# Shaping a minibinder against an Inhibitor I9 domain

The target is an Inhibitor I9 domain-containing protein from unclassified Caldilineaceae: MSNEGHKKIPLALQRRIEGAPGETVYLLLHVSETGPAQIAAIERAGYVVRHETSIIPCYAVSGPARGLQALAEEAWLDRVEEDGTVQTMKQ

The starting design is an 89-residue minibinder: MSVEELVREFIRRIREIAELMLRLGRENAEEYLRKLEELRRELKRRKREYGKEEKKKVNQVVLAIRIMMNEVKRGFTEERLEEYIRSLQ

Modelled complex:
Amino acid sequence: MSNEGHKKIPLALQRRIEGAPGETVYLLLHVSETGPAQIAAIERAGYVVRHETSIIPCYAVSGPARGLQALAEEAWLDRVEEDGTVQTMKQ
Amino acid sequence: MSVEELVREFIRRIREIAELMLRLGRENAEEYLRKLEELRRELKRRKREYGKEEKKKVNQVVLAIRIMMNEVKRGFTEERLEEYIRSLQ
């Protein structure tokens, strides 16, 4: 992963990529814009798009932690965070 | 009320909270989280009034609220907050 890719991904998540690359993570992908090309790239990286919003351009996705290695190189990906509210949204 | 009117109403209310955050700063994080959580709960209650396809539009707003809550928890910058306010037009 390039230096630019590392800037998009929090250190804790980088460590999970290294330590458990196949484990499922739930992520928020902040993007410069939403669209079919972005969705295709996200799915190629092994993620399921669970939700999207163009209101604040973002995808909520789930899939293997290692998929971020490819996505981090995409120019339209601004930053990644873990979707920490998924477990608390279950009612 | 139409789903479009509901979405517009809630986008405005998120924007108002974001503008409050910009004015008052990070010290009031618990207040912002309470406001955002109440907004999310209210929106989820209102979502029940709509059909399956309309709920997809409501879910986009629910995600926007979650994004704002994460910004409060992380400690937002003025620059990123201003970007969000522009997006919430």
């Amino acid at each position: 992963m390039s230096n630019e890719g590392h800037k998009k991904i929090p250190l804790a998540l980088q460590r999970r990529i290294e330590g458990a690359p196949g484990e499922t993570v739930y992520l928020l992908l902040h993007v410069s814009e939403t669209g079919p090309a972005q969705i295709a790239a996200i799915e190629r990286a092994g993620y399921v798009v669970r939700h999207e919003t163009s209101i604040i351009p973002c995808y909520a996705v789930s899939g293997p932690a290692r998929g971020l290695q490819a996505l981090a190189e995409e120019a339209w990906l601004d930053r990644v965070e873990e979707d920490g509210t998924v477990q608390t949204m279950k009612q | 009320m139409s789903v479009e009117e509901l979405v517009r109403e809630f986008i405005r209310r998120i924007r108002e909270i974001a503008e409050l955050m910009l004015r008052l700063g990070r010290e009031n994080a618990e207040e912002y989280l309470r406001k955002l959580e109440e907004l999310r709960r209210e929106l989820k209650r209102r979502k029940r009034e709509y059909g399956k396809e309309e709920k997809k539009k409501v879910n986009q707003v629910v995600l926007a609220i979650r994004i704002m809550m994460n910004e409060v928890k992380r400690g937002f910058t003025e620059e990123r907050l201003e970007e969000y306010i522009r997006s919430l037009q």

The site on the target spans several strands, carrying Leu28, His30, His51 to Thr53 and Cys58 to Ala60. A loop supplies hydrophobic Ile55 and Ile56, and a polar stretch runs from Arg79 to Thr85. The binder meets this surface mainly with helix 3, helped by helices 1 and 4.

Every structure here is a model, and every effect on binding is computed from such models, not measured. Each variant is compared with its parent, the best design so far.

## Helix 3 and the target's strands

The first swap, L63F, replaces a binder leucine that touches the target's His51, Glu52 and Thr53. It raises predicted affinity sharply. Phe63 keeps those neighbors and adds target Leu28, Cys58, Tyr59 and Ala60, probably filling space that leucine leaves empty. This variant becomes the parent.

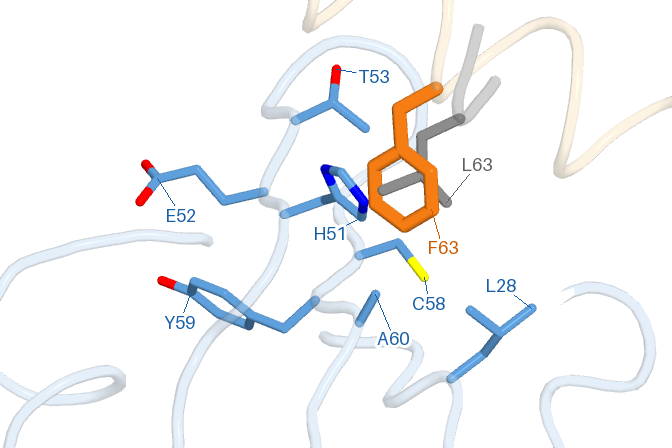
L63F (old side chain gray, new orange) with target Leu28, His51 to Thr53 and Cys58 to Ala60 in blue. Throughout, dashed lines are the polar contacts of just the one model drawn; the discussion ignores those that don't recur across predictions.

R66H changes an arginine that forms a salt bridge with target Asp83 and touches Thr85. Predicted affinity comes out about even, and the parent stays. His66 rests against target Thr85 and Met89, so new packing may offset the lost bridge.

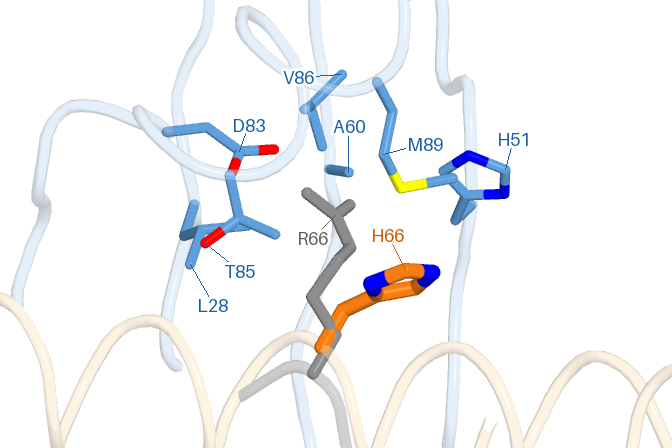
R66H with target Asp83, Thr85 and Met89.

Binder Ile67 lies against target Ile56 and Cys58. After I67W, the binder is expected to show a large loss in affinity. The variant cannot be placed reliably, so its contacts are unknown, but tryptophan may be too bulky here.

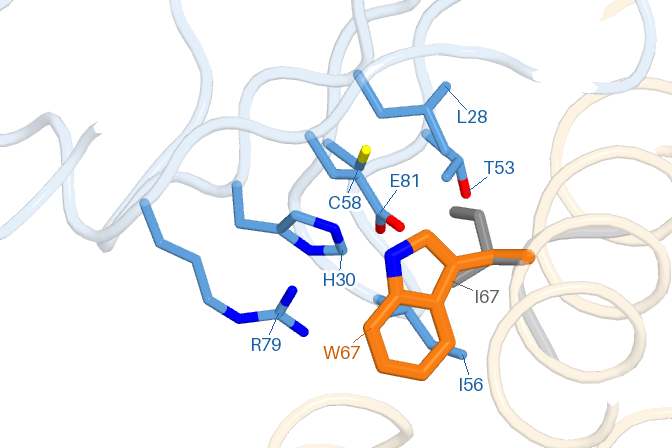
I67W overlaid on the parent's pose, with target His30, Ile56 and Cys58.

I11V and Q60N shorten two binder side chains: Ile11 touches target Ile55, and Gln60 hydrogen-bonds to target Thr53 and Ser54. Together they lower predicted affinity. Val11 still reaches Ile55, while Asn60 loses the bond to Ser54's backbone. Shorter reach is a plausible cause, though either swap could be responsible.

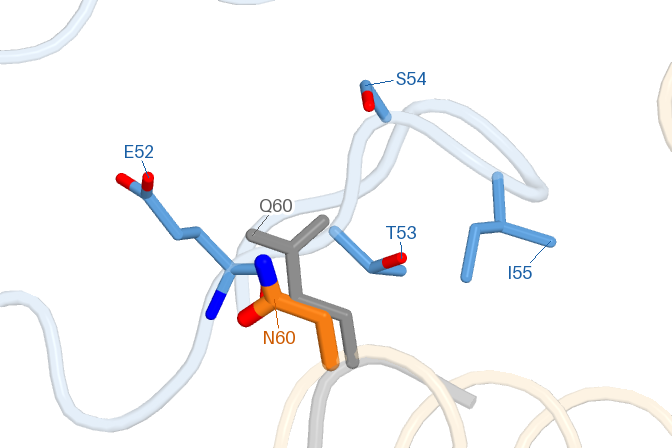
Q60N with target Thr53, Ser54 and Ile55.

I67Y puts tyrosine where isoleucine meets target Ile56 and Cys58. Its computed affinity comes out far behind the parent's. No dependable binding pose emerges, and the ring may simply need more room than the site offers.

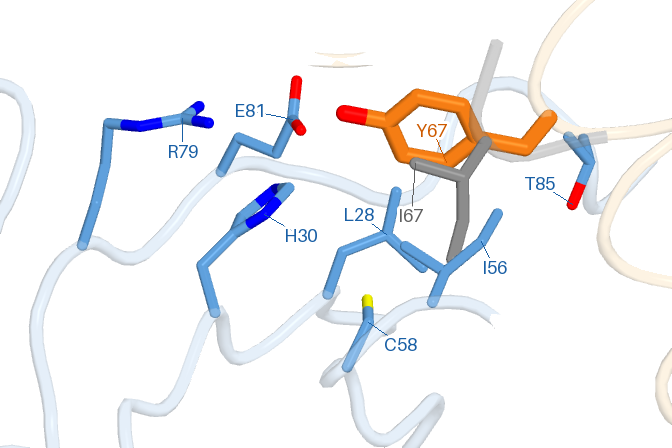
I67Y with target His30, Ile56 and Cys58.

## Around the isoleucine loop

A64F and L88V change an alanine touching target Ile55 and Ile56, and a leucine touching Ile56. The pair brings a predicted loss in affinity. Phe64 keeps both partners, but Val88 only grazes Ile55, and binder Met68 loses Ile56. Crowding at 64 or thinner packing at 88 could explain it.

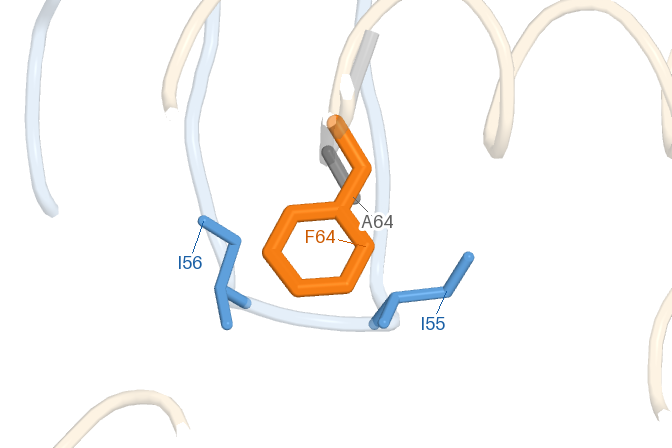
A64F with target Ile55 and Ile56.

R74Q replaces an arginine salt-bridged to target Glu81, while S87H replaces a serine that just brushes target Ile55 and Pro57. These swaps raise predicted affinity, and both carry forward. Gln74 hydrogen-bonds to Glu81, and His87 settles against Ile56 and Pro57. Fuller coverage of the loop may help, but neither swap is tested alone.

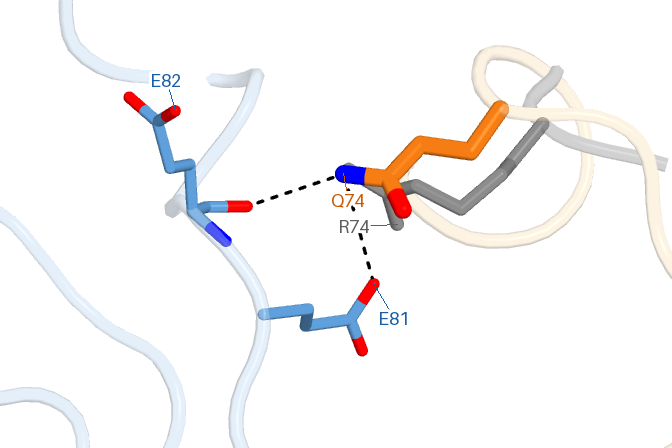
R74Q with target Glu81 and Glu82.

I11L moves the branch point of the binder side chain touching target Ile55. Modelled affinity falls behind the parent's. Leu11 still meets Ile55, but binder Ala64 no longer does, suggesting that the new shape disturbs nearby packing.

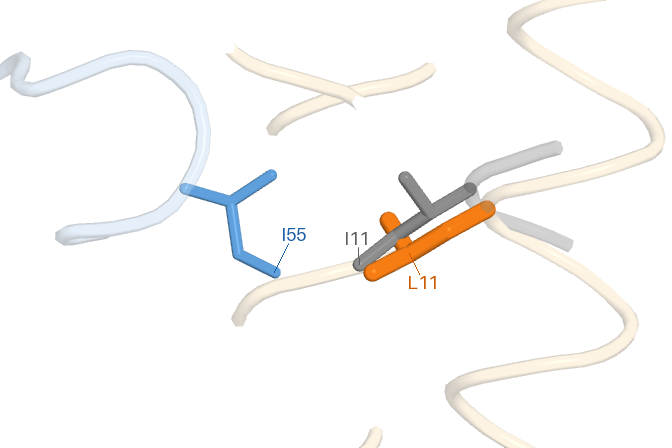
I11L with target Ile55.

I67F offers phenylalanine in place of the isoleucine beside target Ile56 and Cys58. A large loss in affinity is predicted. Phe67 keeps both contacts and adds target His30, while binder Gln74 loses its bond to target Glu81. The ring may nudge the helix out of position: touching more residues need not mean fitting better.

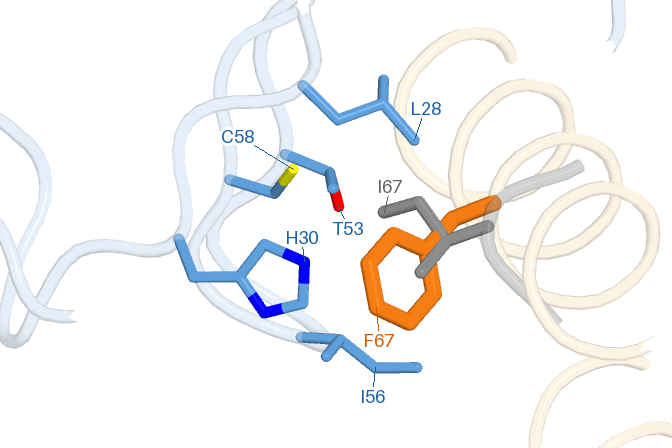
I67F with target His30, Ile56 and Cys58.

A64V modestly enlarges the alanine facing target Ile55 and Ile56. It raises predicted affinity and joins the parent. Val64 also reaches target Thr53, to which binder Gln60 gains a hydrogen bond. Valine seems to fill a small gap, although neighboring binder residues give up some contact with the loop.

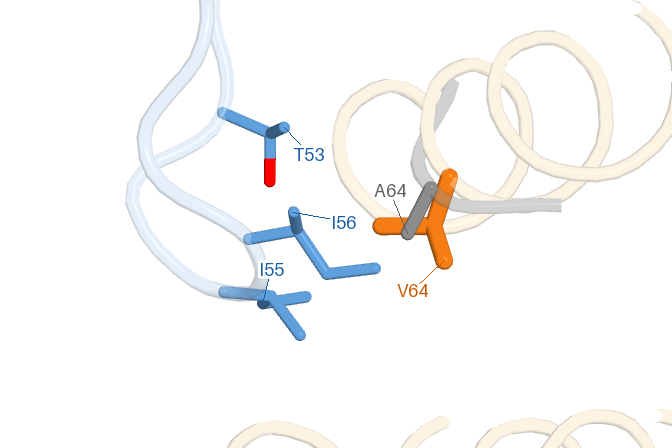
A64V with target Thr53, Ile55 and Ile56.

## Where the strands meet the polar stretch

I11L returns alongside I67R, changing isoleucines that now touch target Ile55 and Cys58, respectively. Predicted affinity comes out far behind. Leu11 keeps Ile55, while Arg67 bonds to target His30 and Glu81 but sits near positively charged Arg79. Binder Gln60 also loses hydrogen bonds. I11L alone costs less in the previous parent, so arginine's bulk or charge probably adds to the damage.

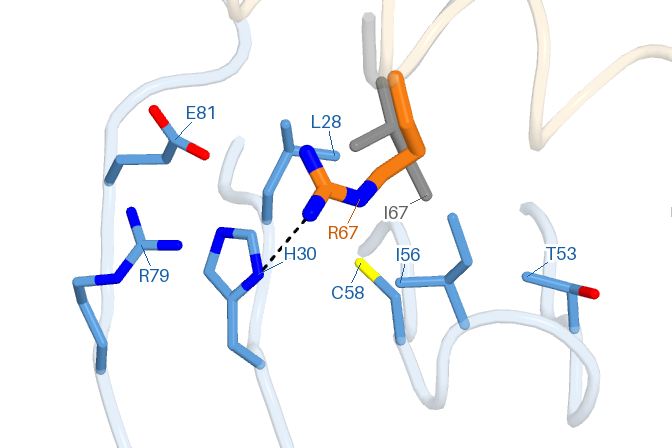
I67R with target His30, Arg79 and Glu81.

E71R reverses a negative charge near target Glu81, and L88A trims the leucine on target Ile56. After both, the binder is expected to lose much of its affinity. Arg71 forms a salt bridge with Glu81 but approaches target Arg79, Ala88 has no stable partner, and binder Tyr84 loses its bond to Arg79. The variant may exchange one repulsion for another while sacrificing hydrophobic packing.

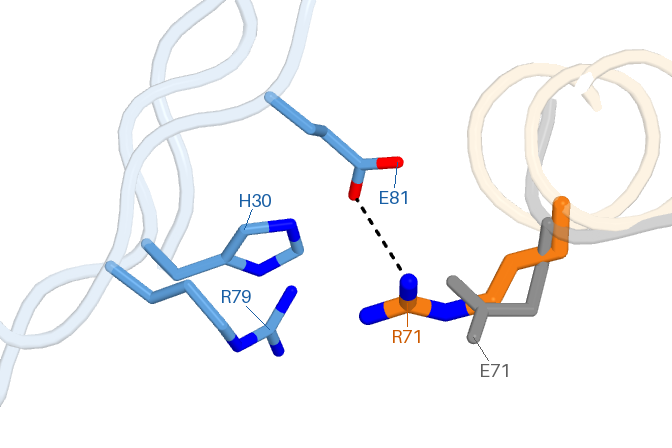
E71R with target His30, Arg79 and Glu81.

F63W enlarges the ring lying across the target's strands, and E71L removes the charge near target Glu81. Together they lower predicted affinity steeply. Trp63 loses target Glu52, Cys58 and Tyr59, and Leu71 makes no lasting contact. A poorly seated ring is a likely contributor, though the two effects cannot be separated.

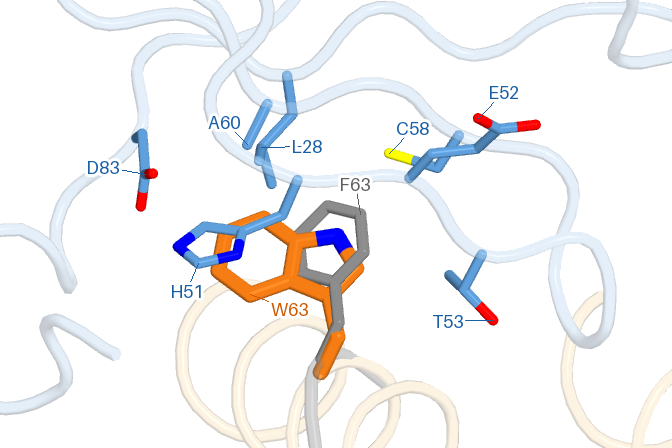
F63W with target Leu28, His51, Thr53 and Ala60.

F63V shrinks that same side chain, while N70Y replaces an asparagine hydrogen-bonded to target Glu81 and the backbones of Glu82, Gly84 and Thr85. Computed affinity trails the parent's by a wide margin. Val63 retains only target His51 and Thr53, and Tyr70 leans on Glu81 and Gly84 without those bonds. Both losses plausibly matter.

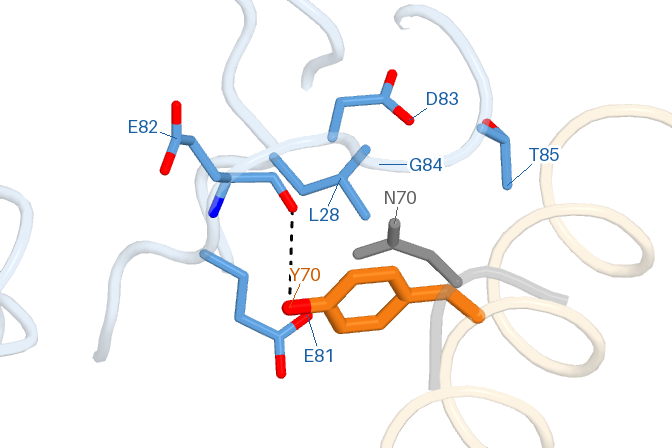
N70Y with target Glu81, Glu82, Gly84 and Thr85.

## A binder loop and the rim

E27G alters a binder loop residue with no regular partner on the target. The prediction is rough parity in affinity, so the parent stays. Gly27 makes no steady contact either, which probably explains the indifference.

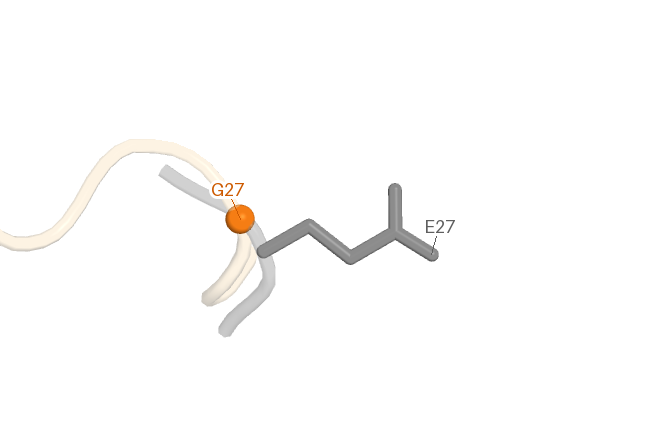
E27G, with no target residue close enough to draw.

K73Y replaces a lysine that skims target Gly84 and Thr85. It leaves predicted affinity about unchanged and is not kept. Tyr73 lies more fully against both residues, but the contacts do not explain why this earns nothing.

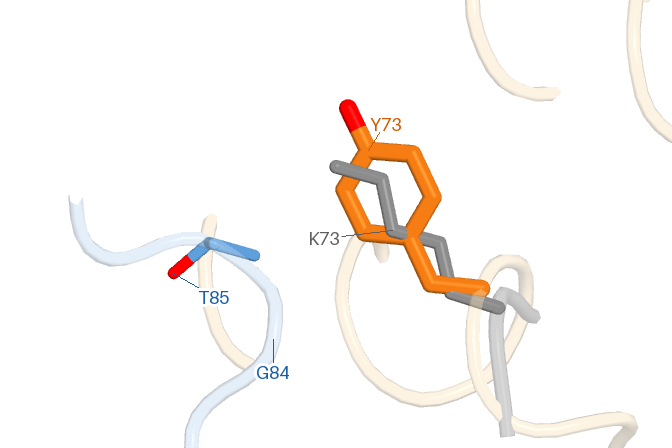
K73Y with target Gly84 and Thr85.

## Across the binding face

Q60L replaces the glutamine bonded to target Thr53 and Ser54, and H87M the histidine on target Ile56 and Pro57. Predicted affinity comes out behind. Met87 keeps both partners, while Leu60 retains only packing and the backbone bond to Thr53. Leucine's side chain cannot hydrogen-bond, a likely cost, though Met87 may contribute.

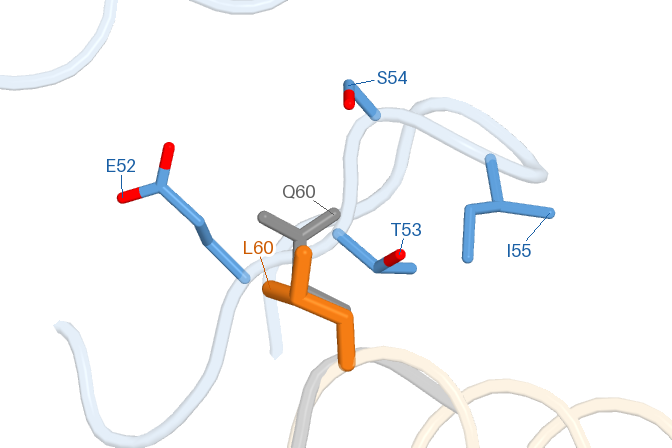
Q60L with target Thr53, Ser54 and Ile55.

F63Y adds a hydroxyl to the ring that spans target Leu28, His51 to Thr53 and Cys58 to Ala60. The expected result is a large loss in affinity. Tyr63 holds only Leu28, His51 and Ala60, and binder Gln60 loses bonds to target Thr53 and Ser54. The pocket seems to have little room for an extra polar group.

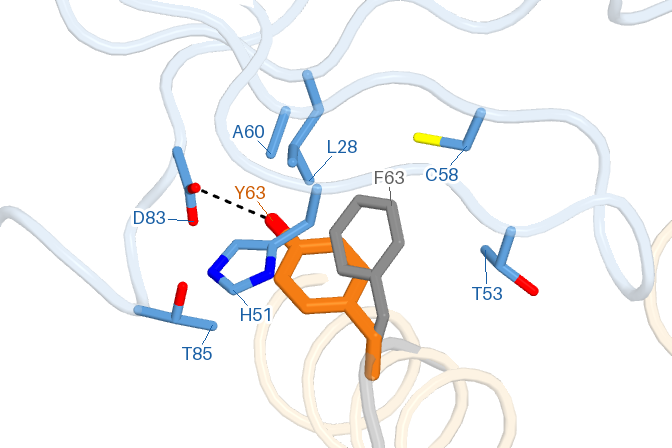
F63Y with target Leu28, His51, Thr53, Cys58 and Ala60.

Q74H changes a glutamine now bonded to the backbone of target Glu82. It keeps modelled affinity about level, and the parent stands. His74 hydrogen-bonds to target Glu81 and touches Glu82, apparently a fair exchange.

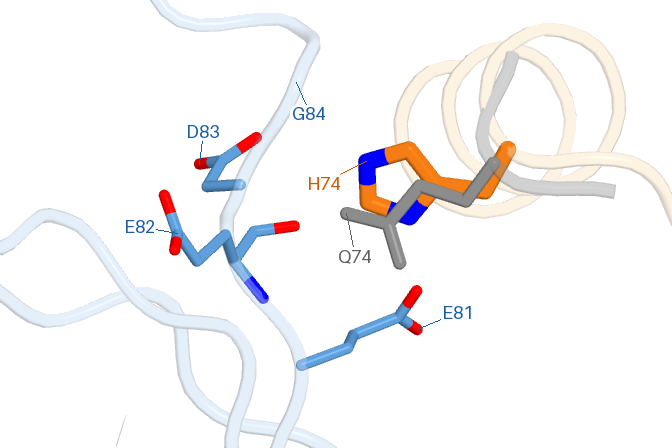
Q74H with target Glu81 and Glu82.

## What this target wants from a binder

The best design carries L63F, A64V, R74Q and S87H: MSVEELVREFIRRIREIAELMLRLGRENAEEYLRKLEELRRELKRRKREYGKEEKKKVNQVVFVIRIMMNEVKQGFTEERLEEYIRHLQ

Its interface is modelled with confidence, and it is predicted to bind far better than the starting design.

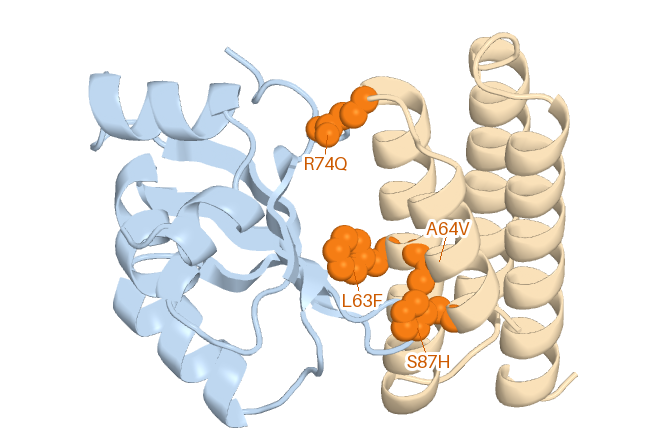
The final complex, with the target pale blue, the binder pale orange and the changed side chains as orange spheres.

Above all, the predictions favor phenylalanine at binder position 63, spread across the target's strands. Leucine and tyrosine do much worse there, as do paired swaps involving valine or tryptophan. At 67 they favor keeping isoleucine and avoiding aromatic rings, and probably arginine too.

Around the target's Ile55 and Ile56, they favor moderately sized hydrophobic side chains on the binder: valine over alanine at 64, and isoleucine over leucine at 11. Leu88 also looks worth keeping, though it is only ever shortened alongside another swap.

On similar paired evidence, the predictions favor the binder's hydrogen-bonding amides Gln60 and Asn70, and Gln74 together with His87. Positions 27, 66 and 73 tolerate the swaps tried, and 74 also accepts histidine. New positive charges near target Glu81 call for caution because Arg79 sits beside it: both variants that introduce an arginine there gain a salt bridge, yet are predicted to bind far more weakly.